User: The target is an RRM domain-containing protein from Jeongeupia, possibly just one domain of it: MTAILIGNLPPETSADDVRTLFTDLGMSAEVSDVTIAEGLGEKLAASVTIACSSAAAEVLVQKLNGHFWNGRELNASYNPFGQ

The starting antibody Fv is: VH: QVQLVQSGAEVKKPGASVKVSCETSGYSFDYSYISWVRQAPGHGLEWMGWILTNFGETNYAQKLQGRVTMTTDTSTSTAYMELRSLRSDDTAVYYCARQDAFRPDREYWGQGTLVTVSS VL: DIQMTQSPSSVSASVGDRVTITCRASQGIDSHLAWFQHKPGKAPKLLIYAASSLGSGVPSRFSGSGSGTDFTLTISSLQPEDFATYYCQQYEDYPFTFGQGTRLEIK

The predicted pose of the binder on its target:
């Protein structure tokens, strides 16, 4: 299992909205959990727990970084060295 | 400027526990990996695990599973590492390191905390 | 666990020398490799991540190369402050293991 972090989410983004994003990426069956957190200044991020290899996680993070979604450009990472 | 300050050195007996703190100041504590790395005298670096701030998700080195707990307190921007059932081979300098989940080129380390386990 | 083996274990060199340190993974790690510099009494410092990307504020005399299982850290012209122990770390699979270290000493 791998945790994909997604940042710069639009305000009021729900876990279901993030699951829909992953459905659109063809990865819905691999997602086991989505958690939304709010940091300082109402910044939203999600942690998406997904069954994939590190190689697949890297490809997914590359697709998500800079991806325009619901009016915002997303950030993504899957490890402390994020790429 | 981001700064990580760790708690002071500790002397413990075998079987005891130790809890090392790592306080972050400067920019946001949010959405960071706080990694813990140790170095025993005369040895190399050993990865212990990380905790992800805001989400609380952890990943521990399997050899330490069951003896280590990593936590955070966002109200004080502080990370903690507790190691239980101490043995003499747990004597080491313990480091925390912070990496922003979305900015991989920047990392910051604490100054290290010496934990000595002896009879 | 993925074992990381560094070579050499130590090297003696002079200021101005070019030094090459290698790191070998026991299985493929793609480019998921970092290099750290560590001096006694100080915290480790990130030099290289993603096998070849320079960490923030790291001098350009440091470079990294490799992918798969074989990786190299090169210091093109040694400076007095470069005498330290160097570690590679893989982050392909948990636990994120370090190599045993290479001690770089003044000749």
């Amino acid at each position: 299992m791998t945790a994909i972090l997604i940042g710069n989410l639009p305000p009021e983004t729900s876990a279901d909205d993030v699951r829909t994003l992953f459905t659109d990426l063809g990865m819905s069956a691999e997602v086991s959990d989505v958690t939304i957190a709010e940091g300082l200044g109402e910044k939203l991020a999600a942690s998406v727990t997904i069954a994939c290899s590190s190689a697949a996680a890297e490809v997914l993070v590359q697709k998500l970084n800079g991806h325009f979604w619901n009016g915002r450009e997303l950030n993504a990472s899957y490890n402390p060295f994020g790429q | 400027q981001v700064q990580l300050v760790q708690s002071g050195a500790e002397v413990k007996k075998p079987g005891a526990s130790v809890k090392v703190s790592c306080e972050t100041s400067g920019y946001s504590f949010d959405y960071s990996y706080i990694s813990w790395v140790r170095q025993a005298p005369g040895h190399g670096l050993e990865w212990m695990g990380w905790i992800l701030t805001n989400f609380g998700e952890t990943n521990y080195a399997q050899k330490l599973q069951g003896r280590v707990t990593m936590t955070t307190d966002t109200s004080t921007s502080t990370a903690y590492m507790e190691l239980r059932s101490l043995r003499s081979d747990d004597t080491a300098v313990y480091y925390c390191a912070r990496q922003d989940a979305f900015r991989p080129d920047r990392e910051y380390w604490g100054q290290g905390t010496l934990v000595t386990v002896s009879s | 666990d993925i074992q990381m083996t560094q070579s050499p274990s130590s090297v003696s060199a002079s200021v101005g020398d070019r030094v090459t340190i290698t790191c070998r993974a026991s299985q493929g790690i793609d480019s998921h490799l970092a290099w750290f510099q560590h001096k006694p009494g100080k915290a480790p410092k990130l030099l290289i991540y993603a096998a070849s990307s320079l960490g923030s504020g790291v001098p350009s005399r440091f470079s990294g190369s490799g992918s798969g299982t074989d990786f190299t850290l090169t210091i093109s012209s040694l400076q007095p402050e470069d005498f330290a122990t160097y570690y590679c770390q893989q982050y392909e699979d948990y636990p994120f293991t370090f190599g045993q270290g290479t001690r770089l000493e003044i000749k």

Where is the site?

Model: It spans target strands carrying L5, A37, A45 and S77, plus the tail around P80 and F81. Structures and outcomes here are all computed, not measured. HC and LC mark the antibody's heavy and light chains, each numbered sequentially.

User: What does HC L52F do in the first trial?

Model: HC L52, in CDR-H2, packs against target L5. The mutation is predicted to be very damaging. No reliable pose emerges, perhaps because the ring is too bulky for this spot.

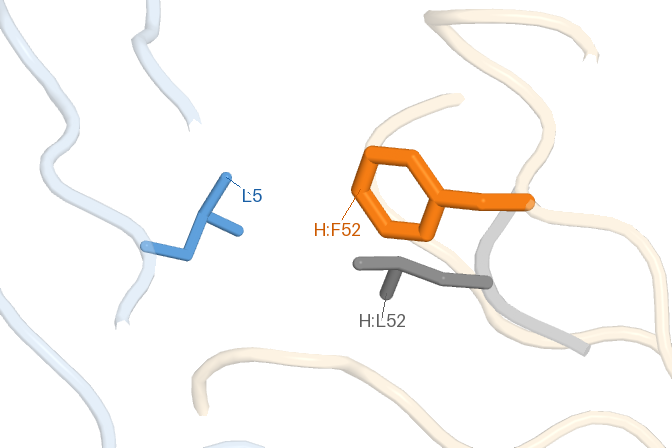
HC L52F beside target L5, with the old side chain gray, the new one orange and target residues blue. The close-ups each come from a single predicted structure, whose polar contacts are dashed; the text counts only contacts that most of the models share.

User: What about HC Y33V with HC F55N?

Model: HC Y33 touches target L5, N79 and P80, while HC F55 covers L5, T35, A37 and A45 to S47. Predicted binding is sharply reduced, with no dependable pose. Removing both rings probably strips away nonpolar contact, though their separate costs are unknown.

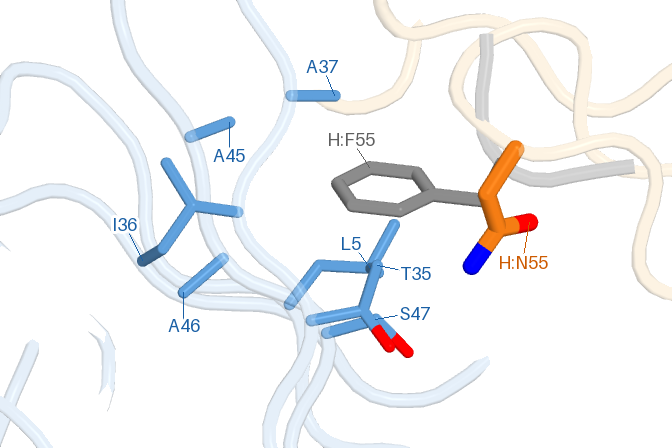
HC F55N on the parent pose, near target L5, A37, A45 and S47.

User: And HC Q99R with LC F96W?

Model: HC Q99, in CDR-H3, lies against target P80 and F81, and LC F96, in CDR-L3, against P80. The pair is predicted to boost binding and joins the parent sequence. HC R99 rests on F81 and LC W96 on P80, where larger side chains may enclose the tail better. Elsewhere, target K43 gains a salt bridge to HC D30 and a hydrogen bond to HC S28.

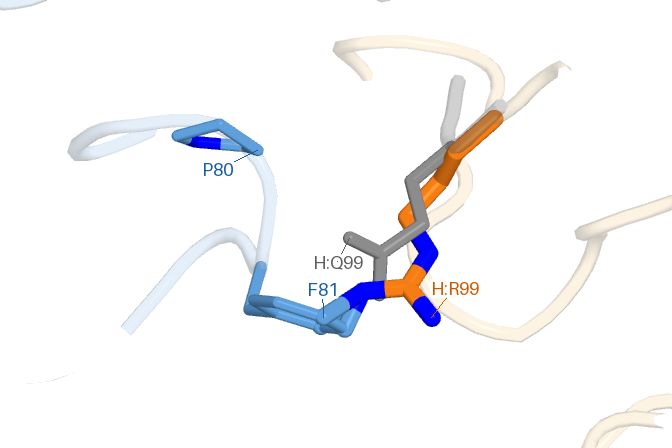
HC Q99R with target P80 and F81.

User: How do HC T58K, R103K and D105R fare together?

Model: None of the old residues touches the target steadily. The trio is predicted to be advantageous and is carried forward. The new residues make no steady contact either, but LC Y91 gains a hydrogen bond to target Q83 and LC F36 meets F81. The added positive charge may suit this acidic target, though no single mutation can be credited.

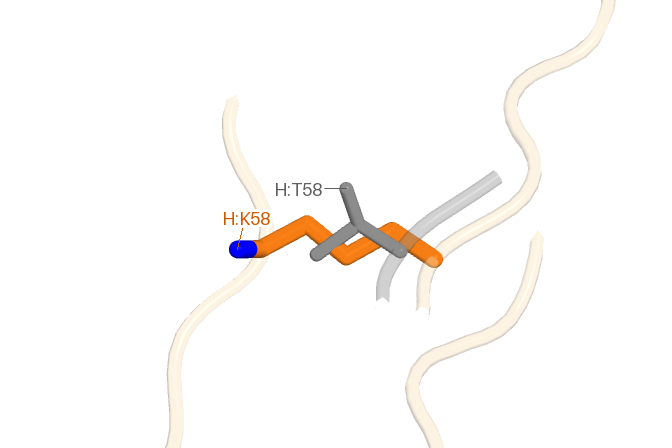
HC T58K, with no target residue close enough to draw.

User: What happens with HC A101T?

Model: HC A101 hydrogen-bonds through its backbone to target S77. The mutation is predicted to be very harmful. Threonine keeps that bond and reaches target L5, but HC S28 and D30 lose K43. The branched side chain may nudge the binder out of position.

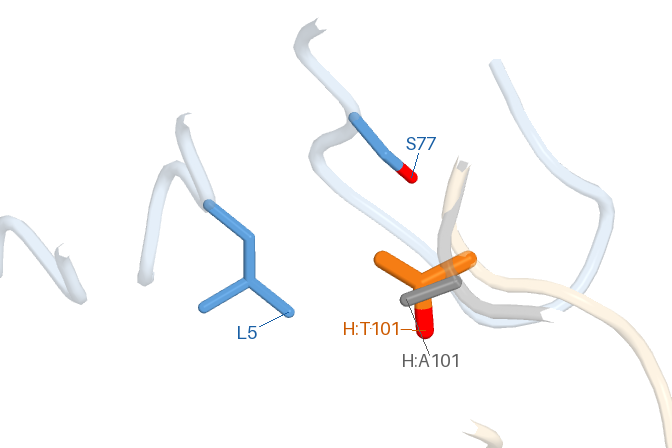
HC A101T with target L5 and S77.

User: And HC P104T with LC Y91E?

Model: HC P104 sits against target G82, while LC Y91 contacts N79, F81 and Q83, hydrogen-bonding to the last. The pair is expected to reduce affinity greatly. HC T104 has no steady contact, and LC E91 only grazes F81. A carboxylate is probably a poor partner for that ring, though losing the proline may also matter.

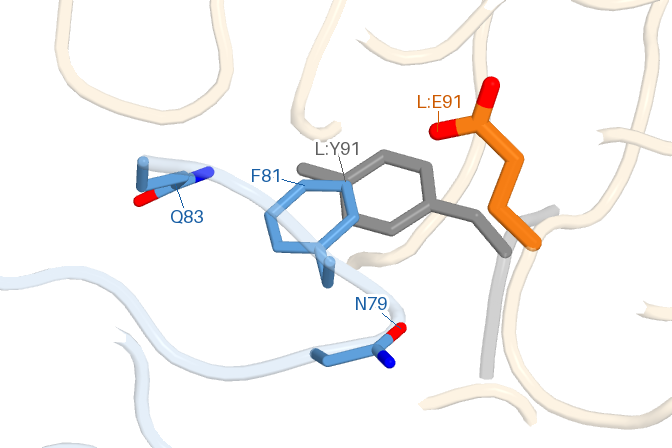
LC Y91E with target N79, F81 and Q83.

User: What about HC D30E and Y33S?

Model: HC D30 touches target G39, bonds to the L40 backbone and pairs with K43. HC Y33 lies against L5, N79 and P80. Predicted binding is much reduced, and no credible pose forms. Glutamate keeps the charge but may reach too far, while serine cannot replace a ring's packing.

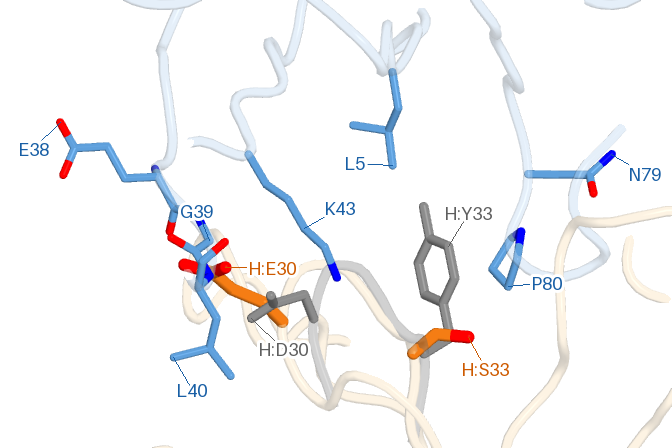
HC D30E and Y33S on the parent pose, near target L5, L40, K43 and P80.

User: How about HC Y31K, F55Q and F102V?

Model: HC Y31 hydrogen-bonds to the target backbone at A37, G39 and A45. HC F55 covers A37 and A45 to S47, and HC F102 covers L5 to G7, A45, N75 and A76. The combination is predicted to diminish binding severely, and its pose is uncertain. Small target residues leave flat surfaces that rings probably cover better than these replacements.

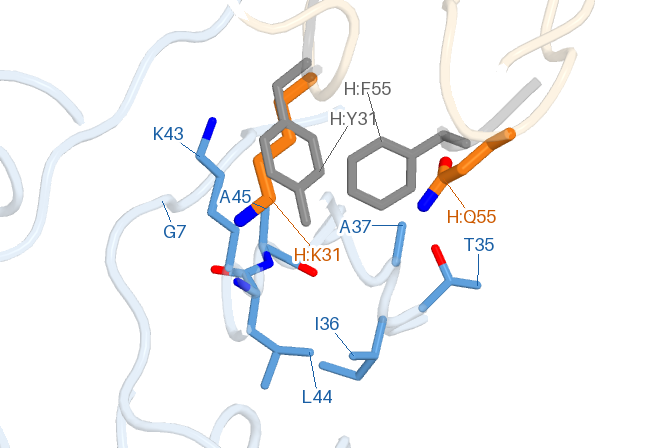
HC Y31K and F55Q on the parent pose, near target A37, K43 and A45.

User: What if HC R99Q and LC W96F restore the starting residues?

Model: In the parent sequence, HC R99 touches target F81, and LC W96 touches P80 and F81. Reverting is predicted to be harmful. Both restored residues contact P80, with HC Q99 bonding to its backbone, but neither holds F81, and the salt bridge to K43 disappears. This supports the larger pair without separating their roles.

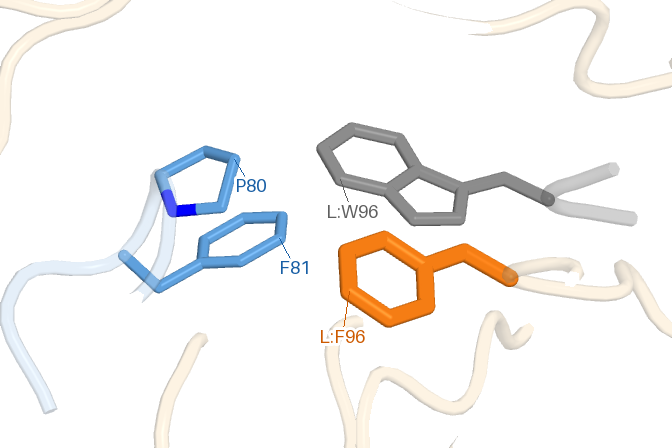
LC W96F with target P80 and F81.

User: And HC Y31F, HC F102N and LC A50I?

Model: HC Y31 bonds to the target backbone around G39, HC F102 lies over L5 to G7, and LC A50 touches Q83. The set is predicted to be highly damaging, with no trustworthy pose. The missing hydroxyl, the lost ring or crowding by isoleucine could each contribute.

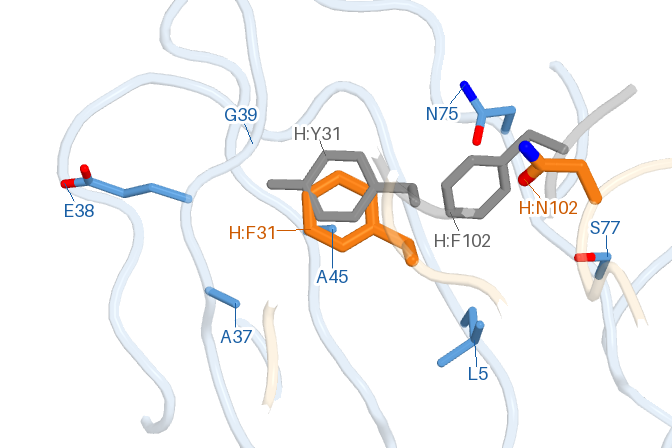
HC Y31F and F102N near target L5, A37, G39 and N75.

User: What do HC W50L, F102S and P104T do?

Model: HC W50 rests on target P80, HC F102 on the strands around G7 and A76, and HC P104 on G82. Together they are expected to reduce affinity steeply. The model finds no convincing pose, plausibly because two aromatic surfaces go along with a proline that stiffens CDR-H3.

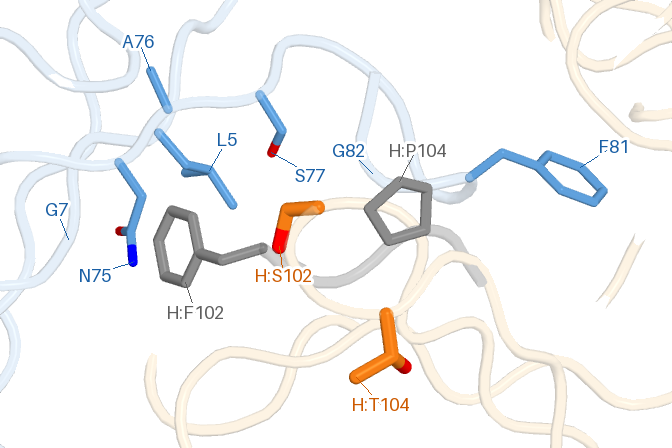
HC F102S and P104T on the parent pose, near target L5, G7, A76 and G82.

User: What about HC S32N?

Model: HC S32, in CDR-H1, has no steady target contact. Predicted binding is improved, so the mutation enters the parent sequence. Asparagine makes no steady contact either, and HC Y31, Y33 and F102 lose touch with target G39, N79 and A45, respectively. The contacts do not explain the gain.

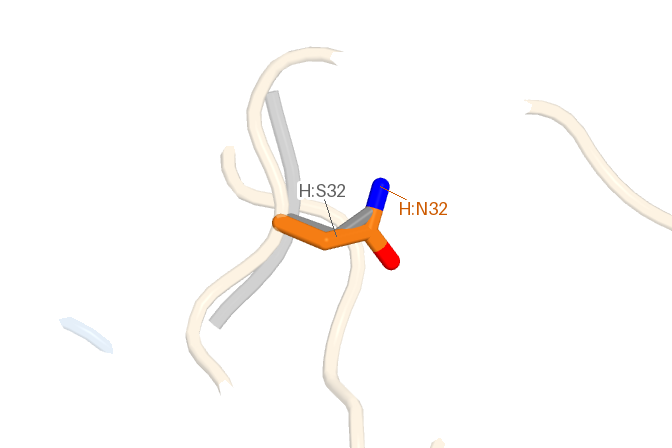
HC S32N, with no target residue close enough to draw.

User: And HC L52S?

Model: HC L52 still leans on target L5. Serine is predicted to diminish binding greatly, leaving no reliable pose. Since phenylalanine also fares badly, the position seems to need a nonpolar side chain of about leucine's size.

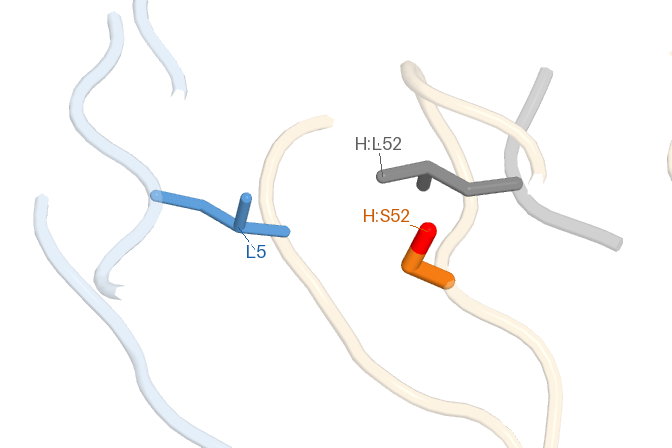
HC L52S beside target L5.

User: How do HC Y31N and D100Y fare?

Model: HC Y31 bonds to the target backbone and packs against A37 and K43 to A45, whereas HC D100 has no steady contact. The pair is predicted to be very harmful, and the pose is unresolved. Asparagine probably lacks tyrosine's reach, and a new ring at HC 100 may disturb CDR-H3.

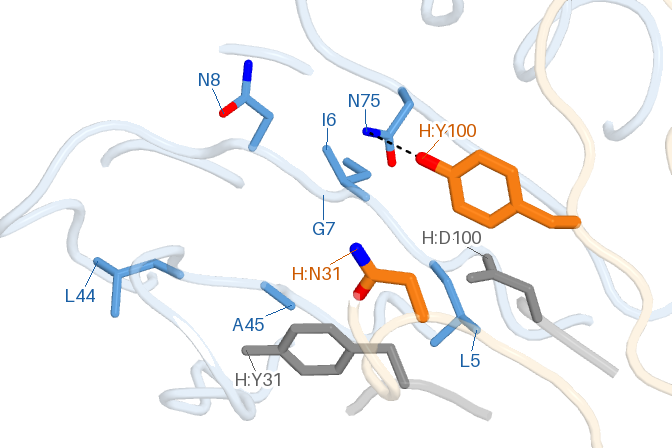
HC Y31N and D100Y near target L5, G7, L44 and A45.

User: What about HC S28R, LC D30G and LC Y91N?

Model: HC S28 hydrogen-bonds to target K43, LC D30 brushes S54, and LC Y91 holds N79, F81 and Q83. Predicted binding is greatly reduced. The binder adopts a different pose, with LC N91 against target F68 and bonded to E73, while HC R28 and LC G30 lack steady contacts. Losing the tyrosine may release the tail, and arginine could repel K43.

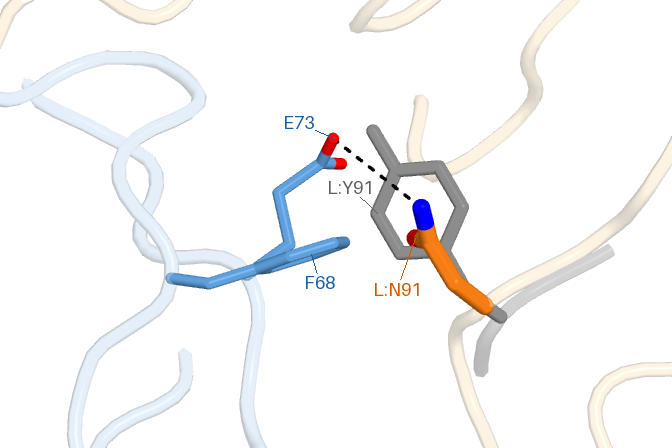
LC Y91N near target F68 and E73, with the old binder laid onto the new pose.

User: And HC K58T, LC D30S and LC H32R?

Model: HC K58 has no steady contact, LC D30 skims target S54, and LC H32 packs against and hydrogen-bonds to Y78. The set is predicted to be damaging. LC R32 keeps those Y78 contacts and adds a salt bridge to target E58, which LC S30 grazes, while HC T58 stays clear. LC Y91 loses its packing on Q83, which may offset the new bridge, but the cause is unclear.

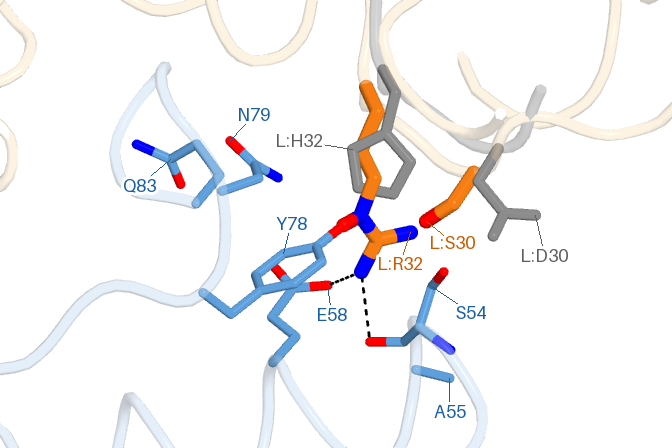
LC H32R and D30S near target S54, E58, Y78 and Q83.

User: Which design comes out best?

Model: The one carrying HC S32N, T58K, Q99R, R103K and D105R with LC F96W. Its predicted binding is much improved over the start, and its modelled interface is confident: VH: QVQLVQSGAEVKKPGASVKVSCETSGYSFDYNYISWVRQAPGHGLEWMGWILTNFGEKNYAQKLQGRVTMTTDTSTSTAYMELRSLRSDDTAVYYCARRDAFKPRREYWGQGTLVTVSS VL: DIQMTQSPSSVSASVGDRVTITCRASQGIDSHLAWFQHKPGKAPKLLIYAASSLGSGVPSRFSGSGSGTDFTLTISSLQPEDFATYYCQQYEDYPWTFGQGTRLEIK

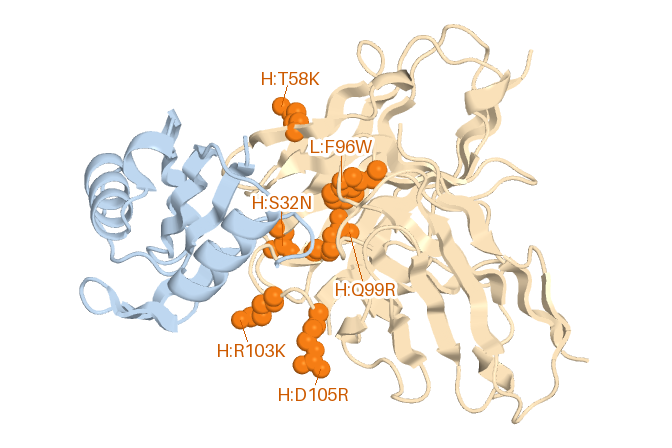
The whole final complex, with the target pale blue, the binder pale orange and side chains that differ from the start as orange spheres.

User: What does this target want from a binder?

Model: The predictions favor aromatic cover for its strands: HC F55 and F102 over the small residues, and HC Y31 with a hydroxyl able to reach the backbone. Beside target L5, they prefer leucine at HC 52 and a small alanine at HC 101.

Around target P80 and F81, they favor large side chains: HC Y33, W50 and R99, and LC Y91 and W96. HC S28 and D30 supply polar partners for target K43, and LC H32 does so for Y78. Away from direct contact, they favor HC N32 and the combination of HC K58, K103 and R105.

They argue against resizing HC L52, putting threonine at HC 101, or trading interface rings for smaller or polar residues. The rings are only ever replaced alongside other mutations, so their individual importance remains an inference.